# Fitting a nanobody to the thioesterase YigI

The nanobody covered a mixed surface on YigI, a bacterial medium/long-chain acyl-CoA thioesterase. The site ran from a largely nonpolar patch formed by two helices and a strand, across a glycine-histidine loop, to the charged and hydrophobic side chains of the C-terminal tail.

Target sequence: MSHFLEKGREVLNSQPFSCLLGTELTGLSEGTAELSLPIREELKQSYGFVHGGVVSYLADNCLTFAAATVLGHCVTSEYKINYLMPSVGEKLVAKSTVLSFALRQAVCECKVYAIKNGEHSLVAAAQGTIVKVETDSVMKN

Starting nanobody: QLQLVESGGGLVQAGGSMRLSCAASRNIINFIAGWHRQAPGKQRELVAKIELFVPDYADSVKGRFTISRDNTKNTVYLQMNSLKVEDTAVYYCAAYEISLRQTYWGQGTQVTVSS

This is the structural model for those sequences.
């Protein structure tokens, strides 16, 4: 059902940094998310690759989107990312999955692909812990 | 800086249905939205909340009440079915702004369930 995806796009559009970068939400279901980011010159580092910080942002945001489907409002506590190949091509696609979750946290993984001439190359992999946002006691059961 | 206005309360017979609405003065998609109620002589209690896609309910209303929202109208709803006399209370809309750690409250709307 596209109910997740439509509401997820509203959330993405509320993120000023994601709007600045041009990120798109292309998939959202319980425990999974997919983000797409067109590659532009402004996103590149001095050798012409997409800057590692942009790749990291995409993985981080994708981890939290997947976690949000099971936790609600959440933030990244920590994650690790491995940069596997230079990020070159027309766009980046990040795909994330919740591996395990509990009441207040989820562990998620994310793979980032660069798309060039229709070919997918795995350029980064990440895993992290996503936690529910602290709230006022009046909003707790 | 955020105003919440409840509507839809009133008198209803036991077994009936009622929908409460809460109009927010601006977009609250990144807030935790919820409904509380306070019966005469009792403490205010959380009835339902919604965090992005994830609703949560008090045990006393599970299966009978449904929280939802329409972000294009900045409105949060509480659909109340199979109403009981013990549901009689003033119902308050609440929204928690995560970035400011601040809760905003509406003025409340009376719901009276008669037998």
């Amino acid at each position: 059902m596209s109910h997740f995806l439509e509401k997820g796009r509203e959330v993405l559009n509320s993120q000023p940094f994601s709007c600045l970068l041009g990120t798109e939400l292309t998939g959202l279901s319980e425990g999974t998310a997919e983000l797409s980011l067109p590659i532009r010159e402004e996103l590149k580092q001095s050798y012409g690759f997409v800057h590692g910080g942009v790749v990291s942002y995409l993985a981080d945001n994708c981890l939290t989107f997947a976690a949000a489907t099971v936790l609600g409002h959440c933030v990244t506590s920590e994650y690790k990312i491995n940069y596997l190949m230079p990020s070159v091509g027309e766009k980046l696609v990040a795909k994330s999955t919740v591996l395990s979750f509990a009441l207040r946290q989820a562990v998620c993984e994310c793979k980032v692909y660069a798309i060039k001439n229709g070919e997918h190359s795995l350029v980064a992999a990440a895993q992290g812990t996503i936690v529910k946002v602290e709230t006022d006691s009046v909003m707790k059961n | 800086q955020l105003q919440l206005v409840e509507s839809g309360g009133g008198l209803v017979q036991a077994g009936g249905s009622m929908r409460l609405s809460c109009a927010a003065s601006r977009n609250i998609i990144n807030f935790i939205a919820g409904w509380h109620r306070q019966a005469p002589g009792k403490q205010r209690e959380l009835v339902a909340k919604i965090e992005l896609f994830v609703p949560d309910y008090a045990d006393s209303v599970k299966g009978r009440f449904t929280i939802s929202r329409d972000n294009t109208k900045n409105t949060v709803y509480l659909q109340m079915n199979s109403l009981k006399v013990e549901d009689t209370a003033v119902y308050y809309c609440a929204a928690y702004e995560i970035s400011l750690r601040q809760t905003y409250w509406g003025q409340g709307t009376q719901v009276t369930v008669s037998s």

All structures and binding effects described here were predicted computationally, not measured. Residues are numbered sequentially along each chain, without an antibody numbering scheme.

## 1. V54I

The CDR2 swap V54I ranked better than the starting nanobody and became the running best. Binder Val54 had rested against target Thr69 and Gly72, whereas isoleucine met Val70, Leu71 and Gly72. Its extra carbon probably helped it reach the nonpolar end of this helix while retaining valine's branched shape.

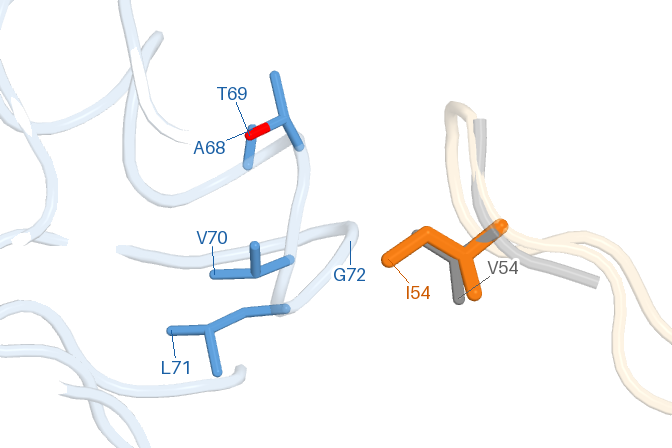
V54I beside target Thr69, Val70, Leu71 and Gly72, with the old side chain gray, the new one orange and target residues blue. These views use one predicted model apiece and draw its polar contacts as dashes; only those that persist from model to model count as bonds in the text.

## 2. F53D

With F53D, the design ranked far worse than the running best. Binder Phe53 had nestled among target Phe4, Lys7, Gly8, Leu28, Ala68 and Thr69, but the variant could not be placed reliably on the target. A short, charged aspartate is costly to strip of water and was presumably a poor substitute for the ring.

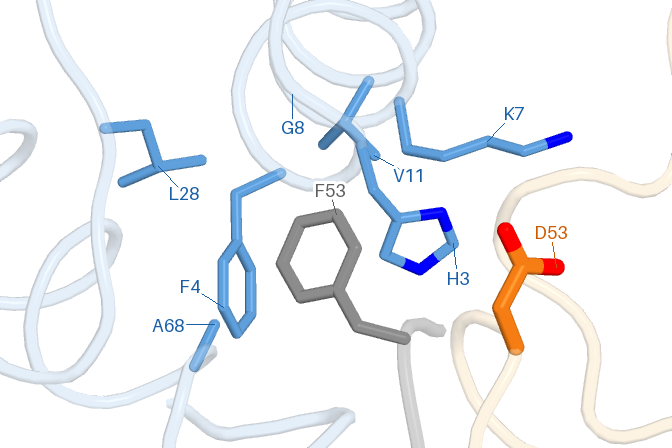
F53D amid target Phe4, Lys7, Leu28 and Ala68.

## 3. Y96N

Y96N, in CDR3, ranked worse and was dropped. The binder's tyrosine had spanned Thr135, Asp136 and Met139 in the target's tail. Asparagine hydrogen-bonded to Thr135 and still touched Met139, but lost Asp136. The new bond apparently did not repay the loss of a broad aromatic surface.

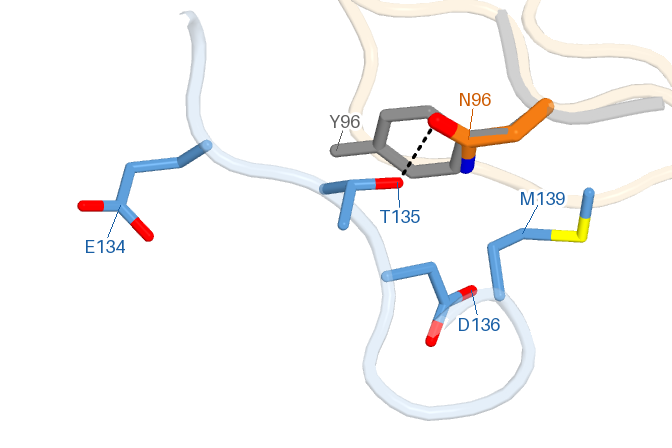
Y96N alongside target Glu134, Thr135, Asp136 and Met139.

## 4. E51L+D56E

The pair E51L+D56E ranked far worse. Binder Glu51 had formed a salt bridge with target Lys132, which leucine merely grazed. Binder Glu56 took over that pairing, giving up the hydrogen bond from Asp56 to target Asn141. Binder His36 and Lys49 also lost their hydrogen bonds to the tail's backbone, so the relocated salt bridge seemed unable to preserve the wider polar network.

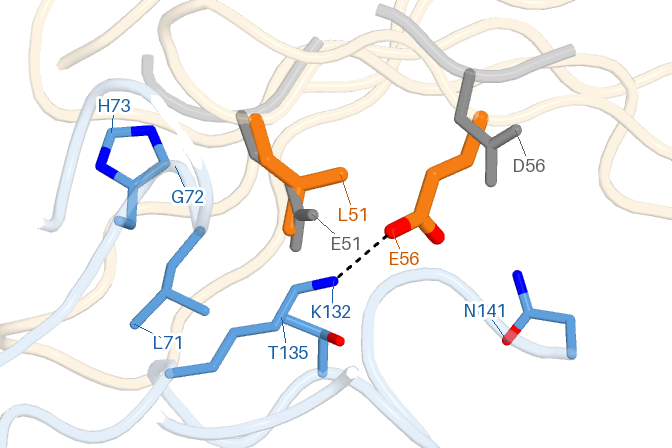
E51L+D56E near target Gly72, His73, Lys132 and Asn141.

## 5. L52N+A94F

Combining L52N+A94F gave a design that ranked worse. Binder Leu52 had lain against target Val11, Gly72 and His73. Asparagine added a hydrogen bond to the Gly72 backbone but no longer reached Val11. Binder Phe94 gained packing against target Met139, while binder Leu46 lost it. Reduced nonpolar contact at Val11 was a plausible cause, though the swaps were not separated.

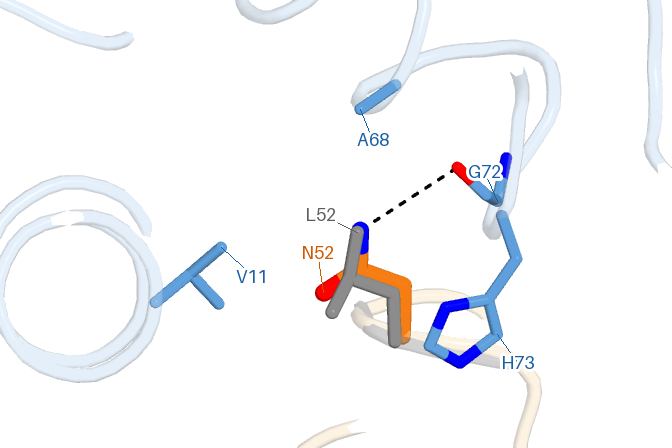
L52N with target Val11, Ala68, Gly72 and His73.

## 6. L52S+T103F

L52S+T103F ranked far worse than the running best. Binder Ser52 stayed against target Gly72 and His73 but fell short of Val11. Binder Thr103 had hydrogen-bonded to target Asp136 and touched Val138, whereas phenylalanine covered both, plus Met139, without that bond. Replacing a hydroxyl with a nonpolar ring beside a carboxylate may have compounded the loss at Val11.

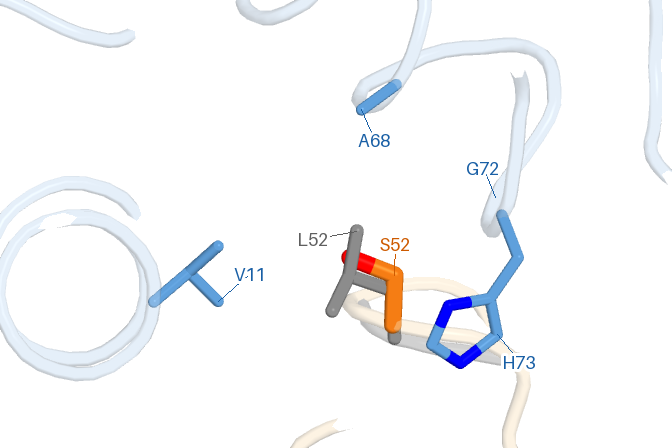
L52S next to target Val11, Ala68, Gly72 and His73.

## 7. A33Y+Y96I

The design carrying A33Y+Y96I ranked worse. Binder position 33 only brushed target Met139, before and after. Binder Ile96 retained target Asp136 and Met139 but exchanged Thr135 for Val138, and binder Asn30 lost its hydrogen bond to target Ser14. As in design 3, the tail seemed to suit tyrosine at binder position 96, although the added bulk at 33 could also have mattered.

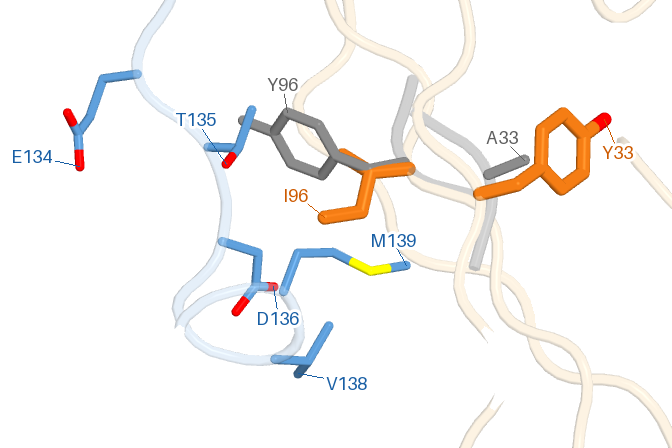
A33Y+Y96I with target Thr135, Asp136, Val138 and Met139.

## 8. L52F+F53Q

After L52F+F53Q, the nanobody ranked far worse. No dependable binding arrangement emerged, so its new contacts were unknown. The swaps replaced both the binder's leucine at target Val11 and its ring near target Phe4 and Leu28. An aromatic group one position earlier apparently could not make up for a polar glutamine at 53.

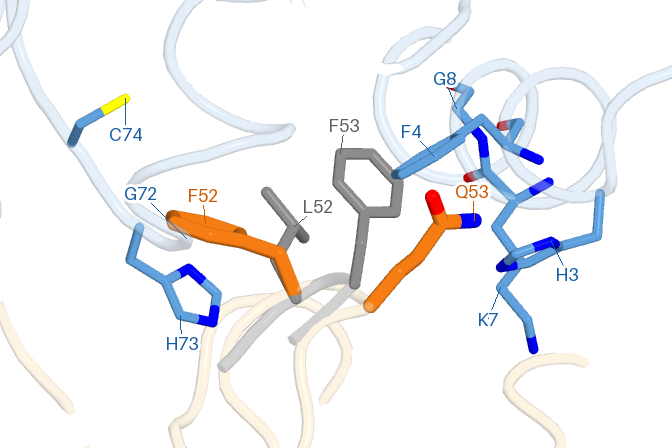
L52F+F53Q superimposed on the earlier design's pose, near target Phe4, Lys7, Gly72 and His73.

## 9. F31H+I32S

The CDR1 swaps F31H+I32S ranked about level with the running best and were not kept. Binder His31 preserved the hydrogen bond to target His73, which used the binder's backbone and so required no particular side chain. Binder Ser32 gave up most of isoleucine's contact with target His73 and Met139. Either that packing mattered little, or gains elsewhere, such as binder Phe53 meeting target Val11, offset it.

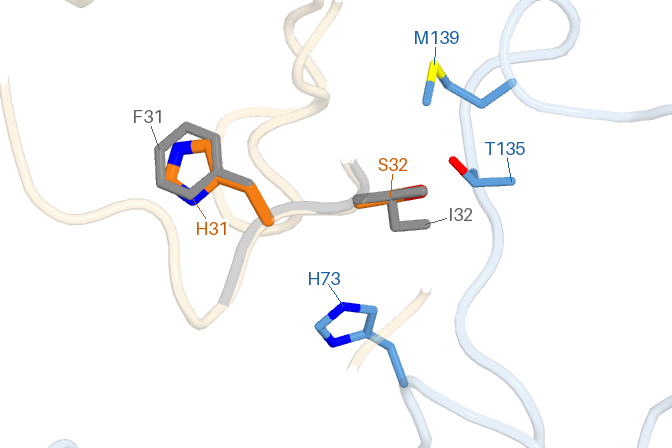
F31H+I32S near target His73, Thr135 and Met139.

## 10. P55I+S99A

P55I+S99A ranked better, and both swaps joined V54I in the running best. Neither position touched the target consistently, before or after, and a few contacts elsewhere faded, including the hydrogen bond from binder Asp56 to target Asn141. The contacts did not explain the gain. Removing proline may have relaxed CDR2, but neither swap was tested alone.

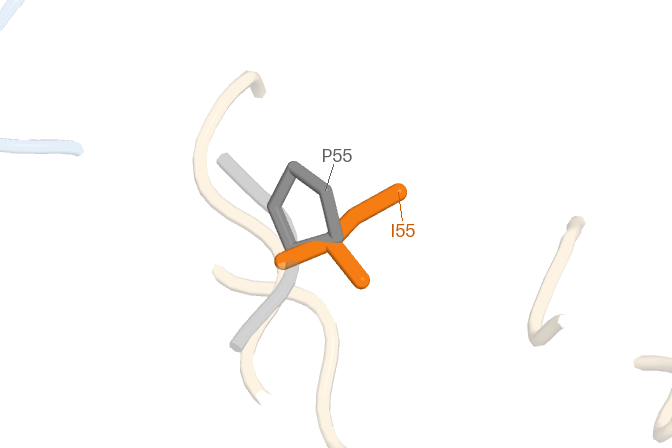
P55I in the binder, with no target residue near enough to show.

## 11. F31L+F53I

Against the new running best, F31L+F53I ranked far worse. Binder Ile53 still met target Phe4, Lys7, Ala68 and Thr69, but missed Leu28. Binder Leu31 lost the backbone hydrogen bond to target His73. Both losses may have contributed, and the first suggested that position 53 needed the ring's reach as well as its hydrophobicity.

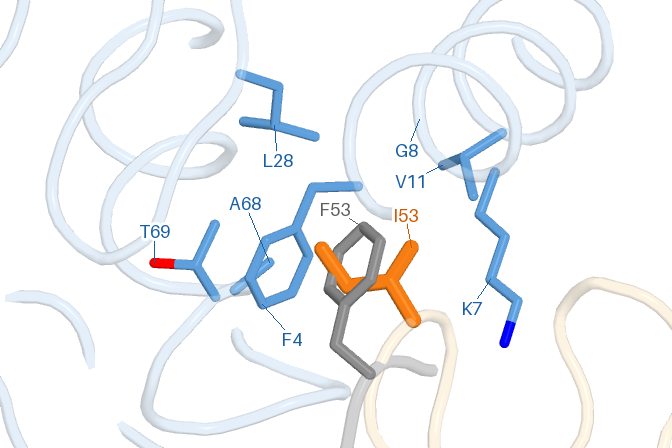
F53I among target Phe4, Lys7, Leu28, Ala68 and Thr69.

## 12. E51L+L52F

The E51L+L52F design ranked far worse. Its placement on the target was too uncertain for contacts to be assigned. Leucine could not reproduce binder Glu51's salt bridge to target Lys132, and phenylalanine may have been too bulky where binder Leu52 had fitted against target Gly72 and His73.

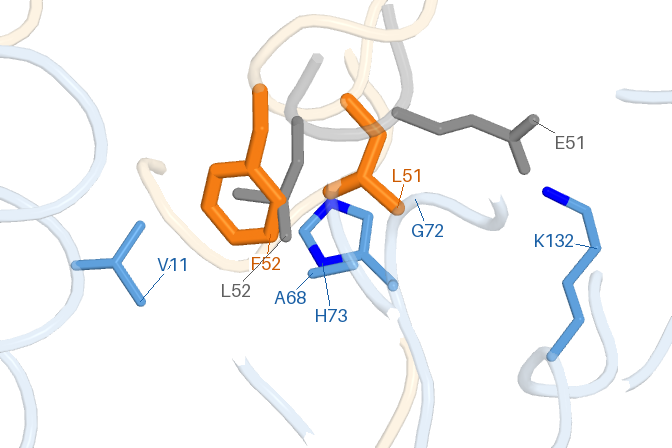
E51L+L52F overlaid on the earlier design's pose, beside target Val11, Gly72, His73 and Lys132.

## 13. E51D+D56S

With E51D+D56S, the design ranked better and became the running best. Binder Asp51 kept the salt bridge to target Lys132, while adding contact with Gly72 and a hydrogen bond to the His73 backbone. Binder Ser56 restored the bond to target Asn141. Elsewhere, binder Tyr96 bonded to the backbone of target Glu134, and binder Ile29 replaced Phe31 and Leu52 as the backbone partner of target His73. The shorter side chains probably fitted this polar region more closely, though the credit belonged to the pair.

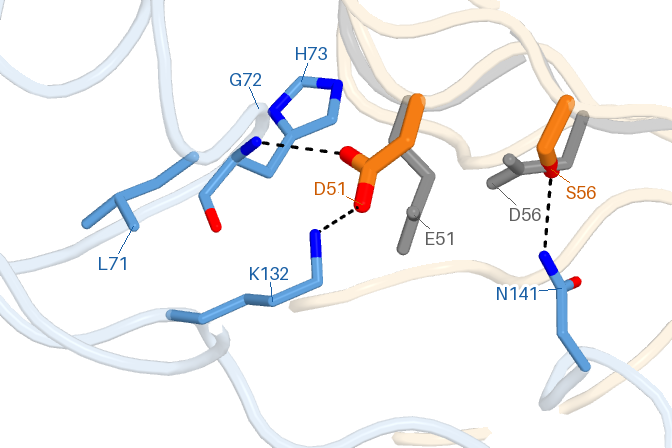
E51D+D56S facing target Gly72, His73, Lys132 and Asn141.

## 14. L52Q+R101N

L52Q+R101N ranked worse. In the running best, binder Leu52 touched target Lys7, Val11, Gly72 and His73, and its backbone hydrogen-bonded to Lys7. Glutamine retained only Gly72 and His73. Binder position 101 had no lasting target contact in either form, which made the lost hold on the helix the likelier cause.

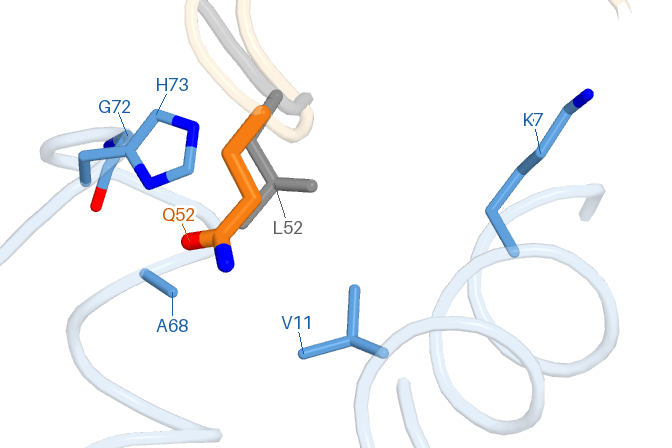
L52Q with target Lys7, Val11, Gly72 and His73.

## 15. F53G+A95D

The swaps F53G+A95D ranked far worse. Lacking a side chain, binder Gly53 vacated the patch around target Phe4 and Leu28 and only skimmed Glu10, while binder Leu52 lost target Val11. Binder Asp95 lacked even alanine's faint contact with target Met139. The missing ring probably dominated, though the new charge might also have disturbed the nanobody.

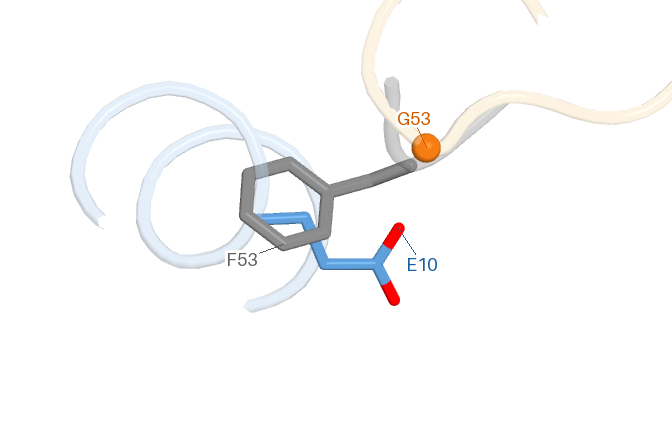
F53G near target Glu10, with the old binder superimposed on the new pose.

## What the target favored

The best design overall was design 13, which carried V54I, P55I+S99A and E51D+D56S. It ranked far better than the starting nanobody, and its interface was predicted with confidence.

Final nanobody: QLQLVESGGGLVQAGGSMRLSCAASRNIINFIAGWHRQAPGKQRELVAKIDLFIISYADSVKGRFTISRDNTKNTVYLQMNSLKVEDTAVYYCAAYEIALRQTYWGQGTQVTVSS

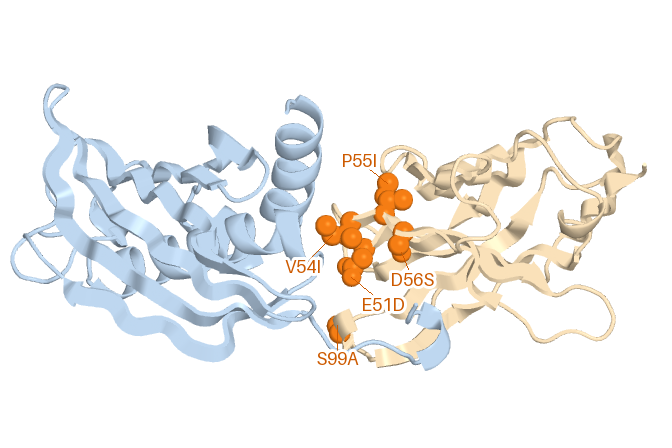
The whole final complex, with the target pale blue, the binder pale orange and side chains that differ from the start as orange spheres.

The predictions favored a hydrophobic stretch in the binder's CDR2: Leu52 bridging target Val11 and the Gly72-His73 loop, aromatic Phe53 reaching target Phe4 and Leu28, and Ile54 against target Val70. Beside it, they favored short polar side chains, with binder Asp51 pairing with target Lys132 and binder Ser56 bonding to target Asn141. Along the target's tail, the preferred design kept the broad ring of binder Tyr96 and the hydrogen bond from binder Thr103 to target Asp136. Binder Ile55 and Ala99 helped as a pair without steady contact.

The changes to avoid, by these predictions, were above all removing the binder's ring at 53, and also that at 96. On the less direct evidence of paired swaps, so were losing the acid at 51 and replacing Leu52 with a polar or aromatic residue.